The target was the leucine-responsive regulatory protein.

Target sequence: MPIKLSTIDRKILRLLQHNADLSAAEVAEHVELSQSPCWRRIHRLQEEGLIERKVALLNPKKLGLNVVVFVNVRLSGHGRRHLTEFEEAITGYPEVIECYTMAGDMDYLLKVVTHDIDSYERFLRDHLLQKPHVQEAHSNIAMSEVKRTTELLLD

Starting binder: MKVSFSLRYRKEGDSPYLTVTLRVGSDKSSFSAKYDDKNLKKFLKIFKEYYAIFEKAAKLLKR

Predicted complex (target, then binder):
Amino acid sequence: MPIKLSTIDRKILRLLQHNADLSAAEVAEHVELSQSPCWRRIHRLQEEGLIERKVALLNPKKLGLNVVVFVNVRLSGHGRRHLTEFEEAITGYPEVIECYTMAGDMDYLLKVVTHDIDSYERFLRDHLLQKPHVQEAHSNIAMSEVKRTTELLLD
Amino acid sequence: MKVSFSLRYRKEGDSPYLTVTLRVGSDKSSFSAKYDDKNLKKFLKIFKEYYAIFEKAAKLLKR
Repeated sequence: MPIKLSTIDRKILRLLQHNADLSAAEVAEHVELSQSPCWRRIHRLQEEGLIERKVALLNPKKLGLNVVVFVNVRLSGHGRRHLTEFEEAITGYPEVIECYTMAGDMDYLLKVVTHDIDSYERFLRDHLLQKPHVQEAHSNIAMSEVKRTTELLLD
Repeated sequence: MKVSFSLRYRKEGDSPYLTVTLRVGSDKSSFSAKYDDKNLKKFLKIFKEYYAIFEKAAKLLKR
């Protein structure tokens, strides 16, 4: 069921996805509402799940997390529970920050973040390549991050 | 100038292989080894050597 968003709701979401630390008073100022109605709108957007959660975005380079790898994975076998077992294992690996099922010849695309290339090699050897169903894994190391945002287009 | 660095793992039947590929411009270097205890240390040495070249080349490219 699509949720109908007013122009004001869209403005509120644009502000908060850019800076979730804005108070209701600060948001109200930008959208030309008094504080109480603005607070109610924000609360409703949270209750309806449009604001899913709030998290801090960390700086990977300052934390020494310098290696980003995109891995295409193909599993062996059909009609088996290989997919479920692989997905359960992947959710347990903190180095894997994104995992998508893919259309095409490969089954999954992973985004893996590690401190350095030694850490990446250990992740492969200790975890990913230990999975007997992994038939193929192709690692492409990212050279640089040109753009990274969580902001969604709202009109 | 194109720079790329990739690692491919692939099973052929029950025999797993690792291949590291480095490309800098028109130059392509590749090393393959069977994934087992005997070959793994040698492969990792070459893997790290290729990565060091990749990292240097990537820093020289302005983006």

All structures and outcomes described here were computed, and none was measured in an experiment.

In step 1, the Leu44Arg + Arg63Ala variant showed better predicted binding than the starting binder and became the reference, the design on which further changes were made. On the binder's helix, Leu44 had rested against target Glu121. Arginine formed a salt bridge there, despite nearby target Arg125. Loop position 63 had no stable contact either way, so the new charge pair was the likelier cause, though it was not tested alone.

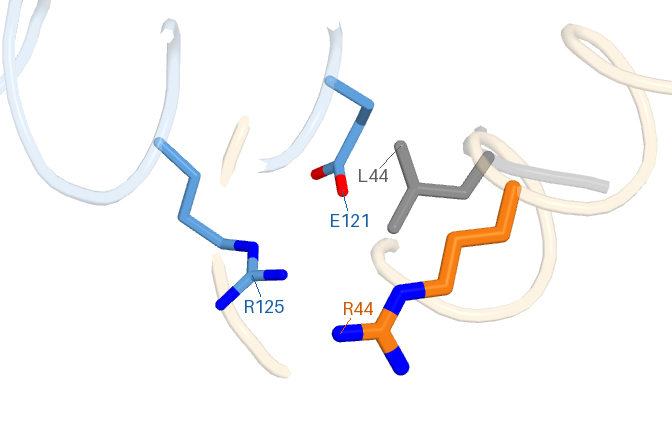
Leu44Arg beside target Glu121 and Arg125, with the old side chain gray, the new one orange and target residues blue. In every panel, a dashed line is a polar contact in that particular model; the text counts only contacts that most of the models share.

The bottom line on step 2, Arg10Lys + Lys11Arg, was that predicted binding was unaffected. On the binder's first strand, position 10 still leaned on target Glu136. Arg11 kept the hydrogen bonds to target Gln135 but lost one to the backbone of target Pro132. Both swaps preserved a long, positive side chain, and the reference stood.

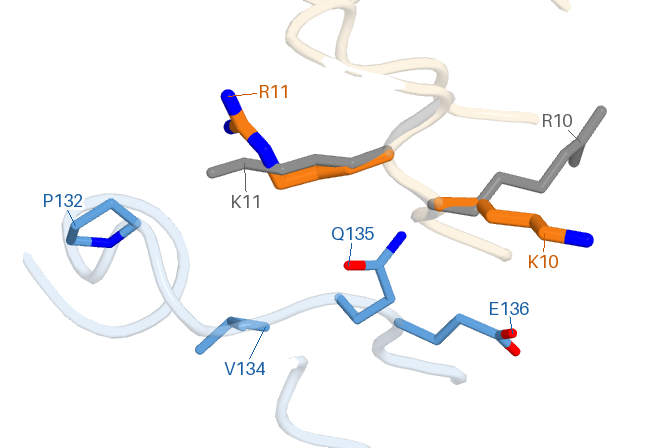
Arg10Lys + Lys11Arg near target Pro132, Gln135 and Glu136.

Introduced in step 3, Tyr9Met + Phe47Leu was a predicted improvement for binding and was carried forward. Strand residue Met9 kept tyrosine's contacts with target Leu129 and Ala137 but gave up Val134 and Glu136. Helix residue Leu47 still met target Ile117 and Glu121. Binder Leu7 now reached target Tyr120, and binder Lys11 bonded to the target backbone at Leu129 and Lys131, although binder Arg44 lost its salt bridge. Trading two rings for slimmer nonpolar groups may have let the binder settle better.

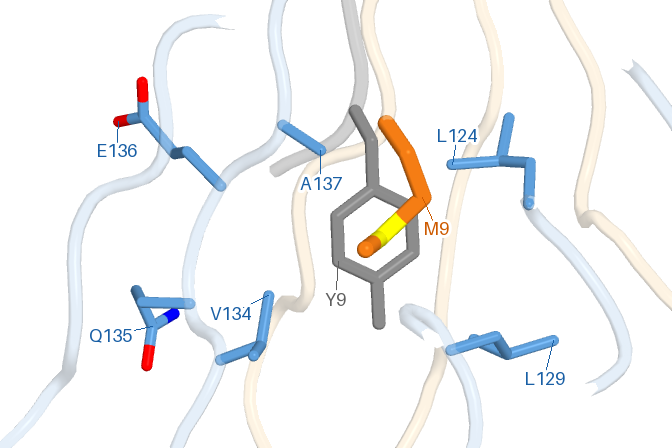
Tyr9Met among target Leu129, Val134, Glu136 and Ala137.

In step 4, the modelled interaction between the target and the Leu40Ile + Lys56Glu variant suffered, and neither helix change was kept. Leu40 had lain against target Arg125, whereas isoleucine, which branches closer to the backbone, only grazed Arg125 and Glu121. Position 56 reversed its charge but had no lasting target contact.

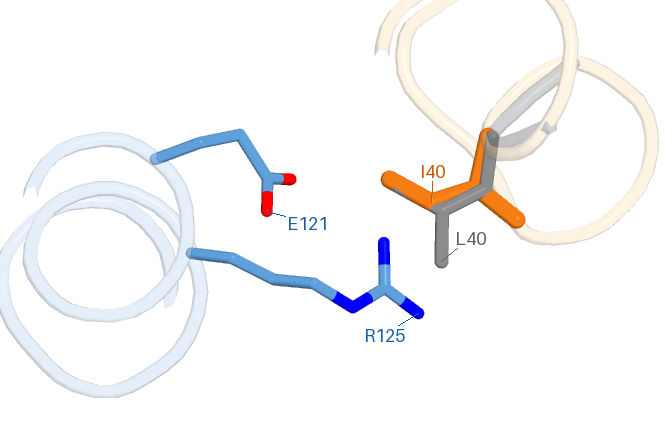
Leu40Ile opposite target Glu121 and Arg125.

Step 5 tried Arg10Lys + Leu40Ile: this variant was predicted to bind the target worse and was dropped. Lys10 still touched target Glu136 and Ile40 touched target Arg125, so the contacts did not explain the loss. Its recurrence with Ile40 suggested that leucine's shape suited that position better.

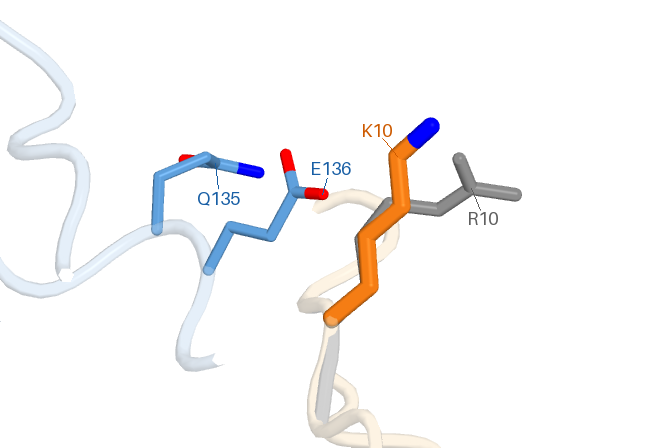
Arg10Lys beside target Gln135 and Glu136.

In step 6, the Arg8Ile + Lys48Arg variant showed better computed binding and became the reference. Strand position 8 exchanged a salt bridge with target Glu136 for packing against target His138, and binder Leu7 gained contact with target Ile141. On the helix, Arg48 kept lysine's salt bridge to target Asp118. Isoleucine's preference for strands may have helped, but the two changes were not separated.

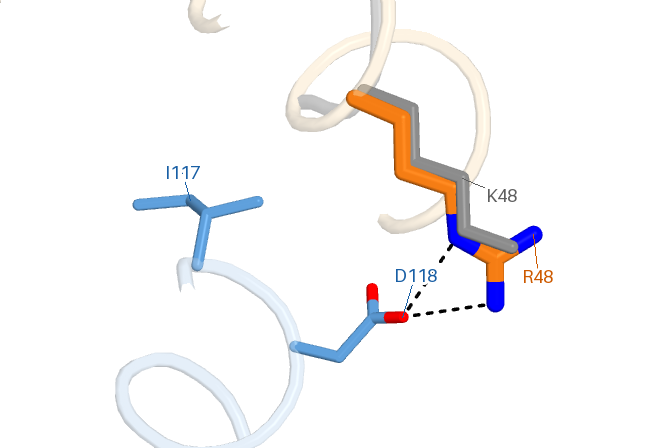
Lys48Arg next to target Ile117 and Asp118.

For step 7, Ser6Asn + Met9Arg, the bottom line was far poorer predicted binding, so the reference stood. Ser6 had only brushed the target, while Asn6 hydrogen-bonded to target His138. Arg9 gave up methionine's packing against target Leu129 and Ala137, its backbone pairing moved from target Ala137 to Gln135, and the binder shifted. A charge at this nonpolar site may have pulled the strand out of register.

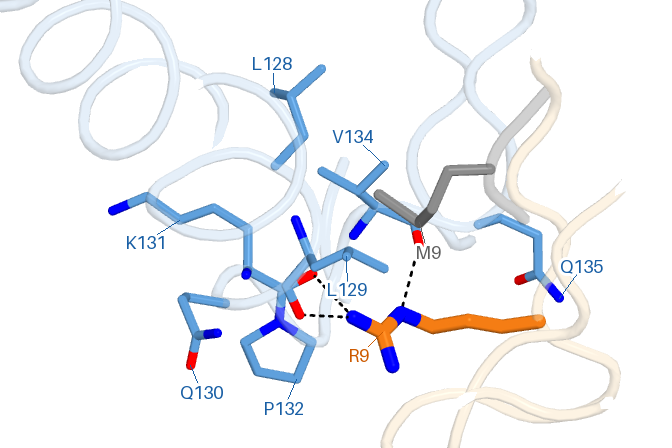
Met9Arg near target Leu129, Pro132 and Gln135, with the old binder laid onto the new pose.

Introduced in step 8, Phe5Tyr + Lys11Arg was neutral for predicted binding and was not kept. On the strand, Tyr5 covered target Ile117 and Ile141 as phenylalanine had, its hydroxyl finding no target partner. Arg11 retained lysine's hydrogen bonds while losing its packing against target Leu129 and Val134, apparently at little cost.

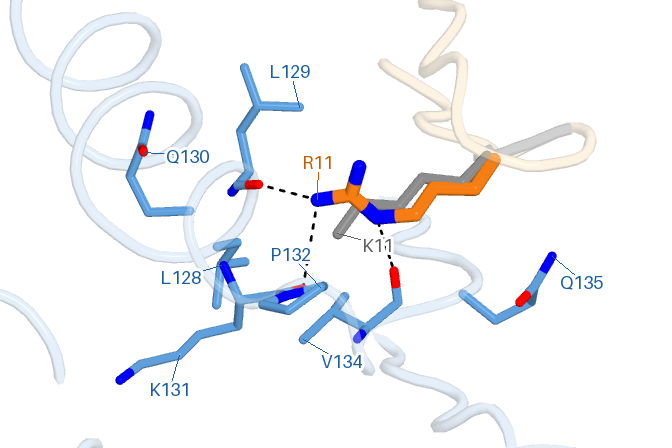
Lys11Arg among target Leu129, Lys131, Val134 and Gln135.

In step 9, the computed interaction with the Pro16Val + Leu18Tyr variant suffered greatly, and the pair was discarded. On the binder's second strand, Pro16 had sat against target Leu129 and Leu18 had skimmed target Leu124. Neither replacement held a target contact, and binder Leu7 and Met9 also lost packing. The second strand may therefore have helped position the first.

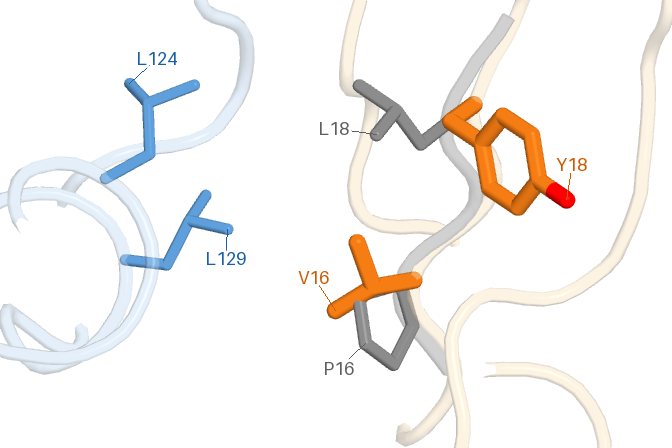
Pro16Val + Leu18Tyr with target Leu124 and Leu129.

Step 10 brought Leu47Val + Tyr51Arg: this variant was expected to bind far worse and was set aside. Leu47 had pressed against target Ile117 and Glu121, but the shorter valine scarcely reached the target. Further along the helix, Arg51 gained a salt bridge to target Asp118 and still met Ile117, but lost tyrosine's contact with target Val67. The added charge pair apparently could not replace nonpolar coverage.

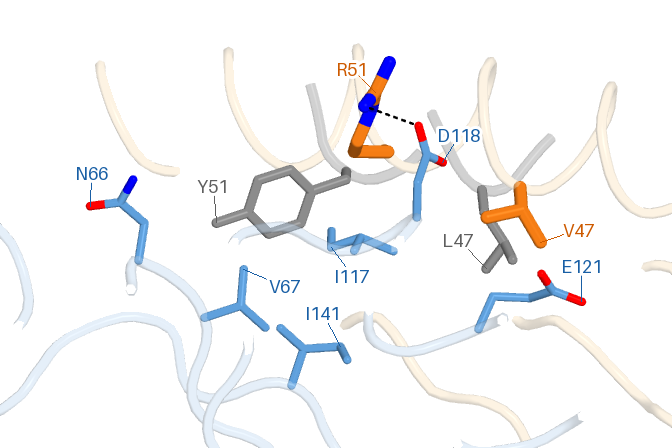
Leu47Val + Tyr51Arg around target Val67, Ile117, Asp118 and Glu121.

In step 11, the Phe5Leu + Arg10Lys variant showed essentially unchanged predicted binding, leaving the reference in place. Leu5 lost target Ile117 but kept its packing and backbone bond with target Ile141. Lys10 touched target Glu136 without arginine's salt bridge. Neither lost contact seemed essential.

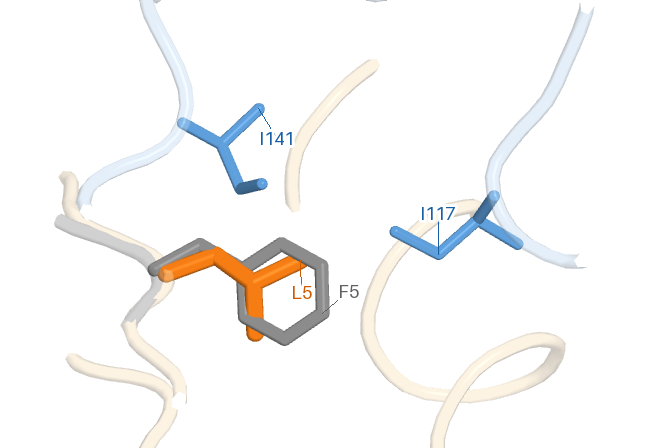
Phe5Leu beside target Ile117 and Ile141.

Step 12, Leu7Ser + Tyr35Gly, came down to much poorer modelled binding and was rejected. Ser7 kept the strand's backbone bond to target Ser139 but lost leucine's packing against target Tyr120, Ser139 and Ile141. Loop residue Tyr35 had hydrogen-bonded to target Glu121 and covered target Leu124, Arg125 and Leu129, none of which glycine did. Removing two large side chains probably left gaps in the interface.

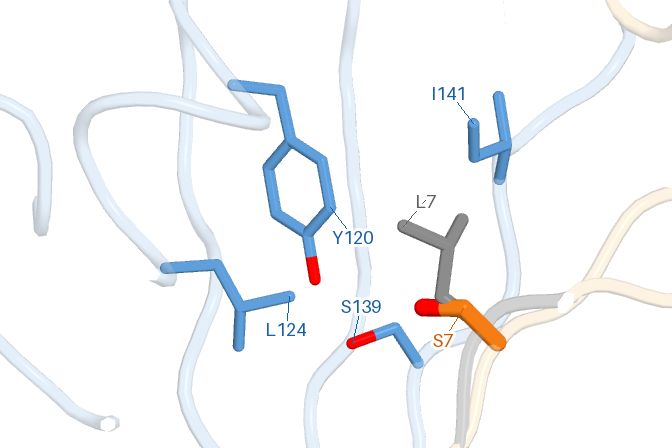
Leu7Ser facing target Tyr120, Ser139 and Ile141.

Introduced in step 13, Met9Glu + Lys11Glu was a large setback for predicted binding and was not adopted. Met9 had packed against target Leu129 and Ala137, and Lys11 had bonded to the target backbone at Leu129, Lys131 and Val134. The variant could not be placed reliably, so its contacts were unknown. Glutamate plausibly suited neither site, since its charged side chain resists burial and cannot donate hydrogen bonds to carbonyls.

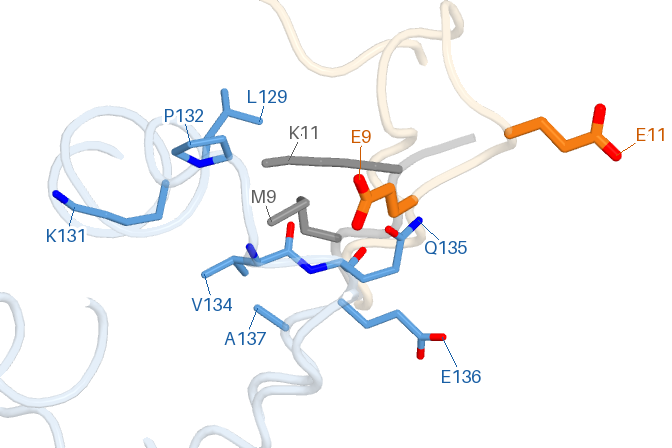
Met9Glu + Lys11Glu laid onto the earlier design's pose, near target Leu129, Lys131, Val134 and Ala137.

In step 14, the predicted interaction with the Arg10Lys + Leu61Tyr variant was unaffected, and the reference remained. Lys10 again touched target Glu136 without a salt bridge. Near the end of the helix, Tyr61 lay against target Met143 as leucine had, suggesting room for either shape.

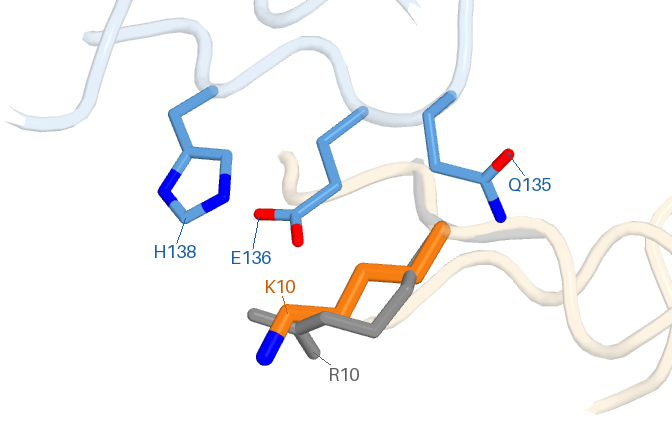
Arg10Lys with target Gln135, Glu136 and His138.

Step 15 paired Met9Glu + Lys62Glu: this variant was predicted to bind far worse and was dropped. No trustworthy pose emerged to supply new contacts. Helix residue Lys62 had only grazed target Ser144, so suspicion fell on replacing Met9 beside target Leu129 and Ala137. Every variant charged at position 9 had fared badly, though each carried a second change.

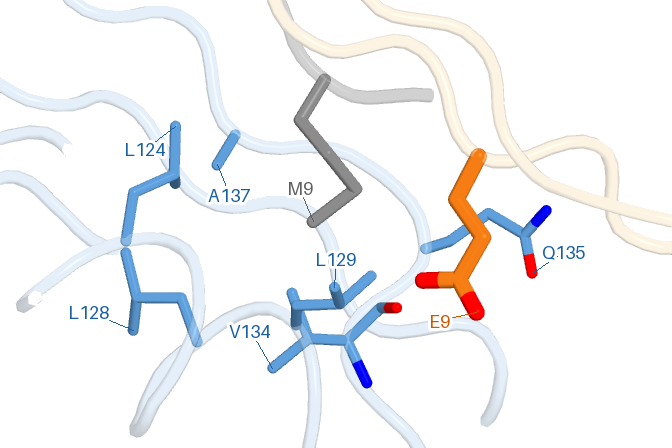
Met9Glu laid onto the earlier design's pose, near target Leu124, Leu129 and Ala137.

In step 16, the Tyr35Phe + Leu40Met variant showed far poorer predicted binding and was not kept. Lacking the hydroxyl, Phe35 still touched target Arg125 and Leu129 but lost Leu124 and the hydrogen bonds to target Glu121. Met40 left target Arg125 and only brushed Glu121. Either loss could have mattered, since the other variants at position 40 had also fared worse.

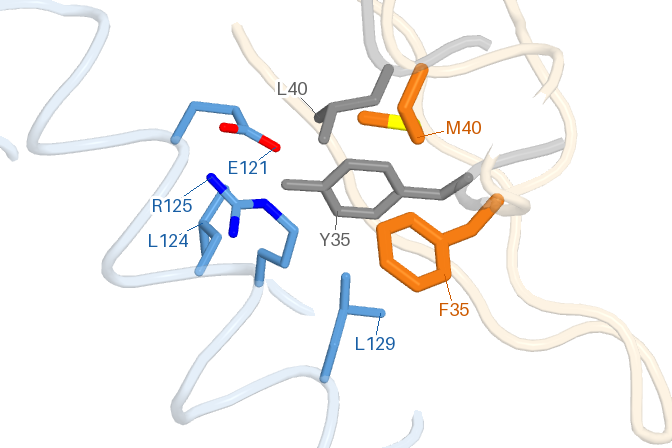
Tyr35Phe + Leu40Met opposite target Glu121, Leu124, Arg125 and Leu129.

The best design was the reference from step 6, carrying Arg8Ile + Tyr9Met + Leu44Arg + Phe47Leu + Lys48Arg + Arg63Ala. It was predicted to bind far better than the start, with a confidently modelled interface in which binder Arg44 again paired with target Glu121.

Final binder: MKVSFSLIMRKEGDSPYLTVTLRVGSDKSSFSAKYDDKNLKKFRKILREYYAIFEKAAKLLKA

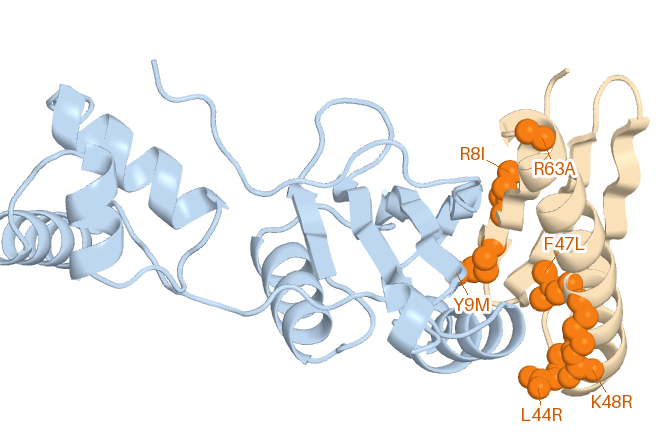
The final complex, with the target pale blue, the binder pale orange and side chains that differ from the start as orange spheres.

The predictions favored a binder strand whose positions 5, 7, 9 and 11 paired with the target backbone at Ile141, Ser139, Ala137 and Gln135. They favored sizeable hydrophobic side chains at 5, 7 and 9, and lysine or arginine at 10 and 11. Against the target's helical face, they favored binder Tyr35 for hydrogen bonding and packing, supported by Pro16, Leu40, Leu47 and Tyr51. Binder Arg44 and Arg48 matched the target's acidic Glu121 and Asp118, while binder Phe54, Ala58 and Leu61 covered target Met143. Judged from paired changes, the predictions argued against a charge at binder position 9, very small side chains at 7 or 35, losing nonpolar bulk at 47 and 51, and replacing Pro16, Leu18, Tyr35 or Leu40.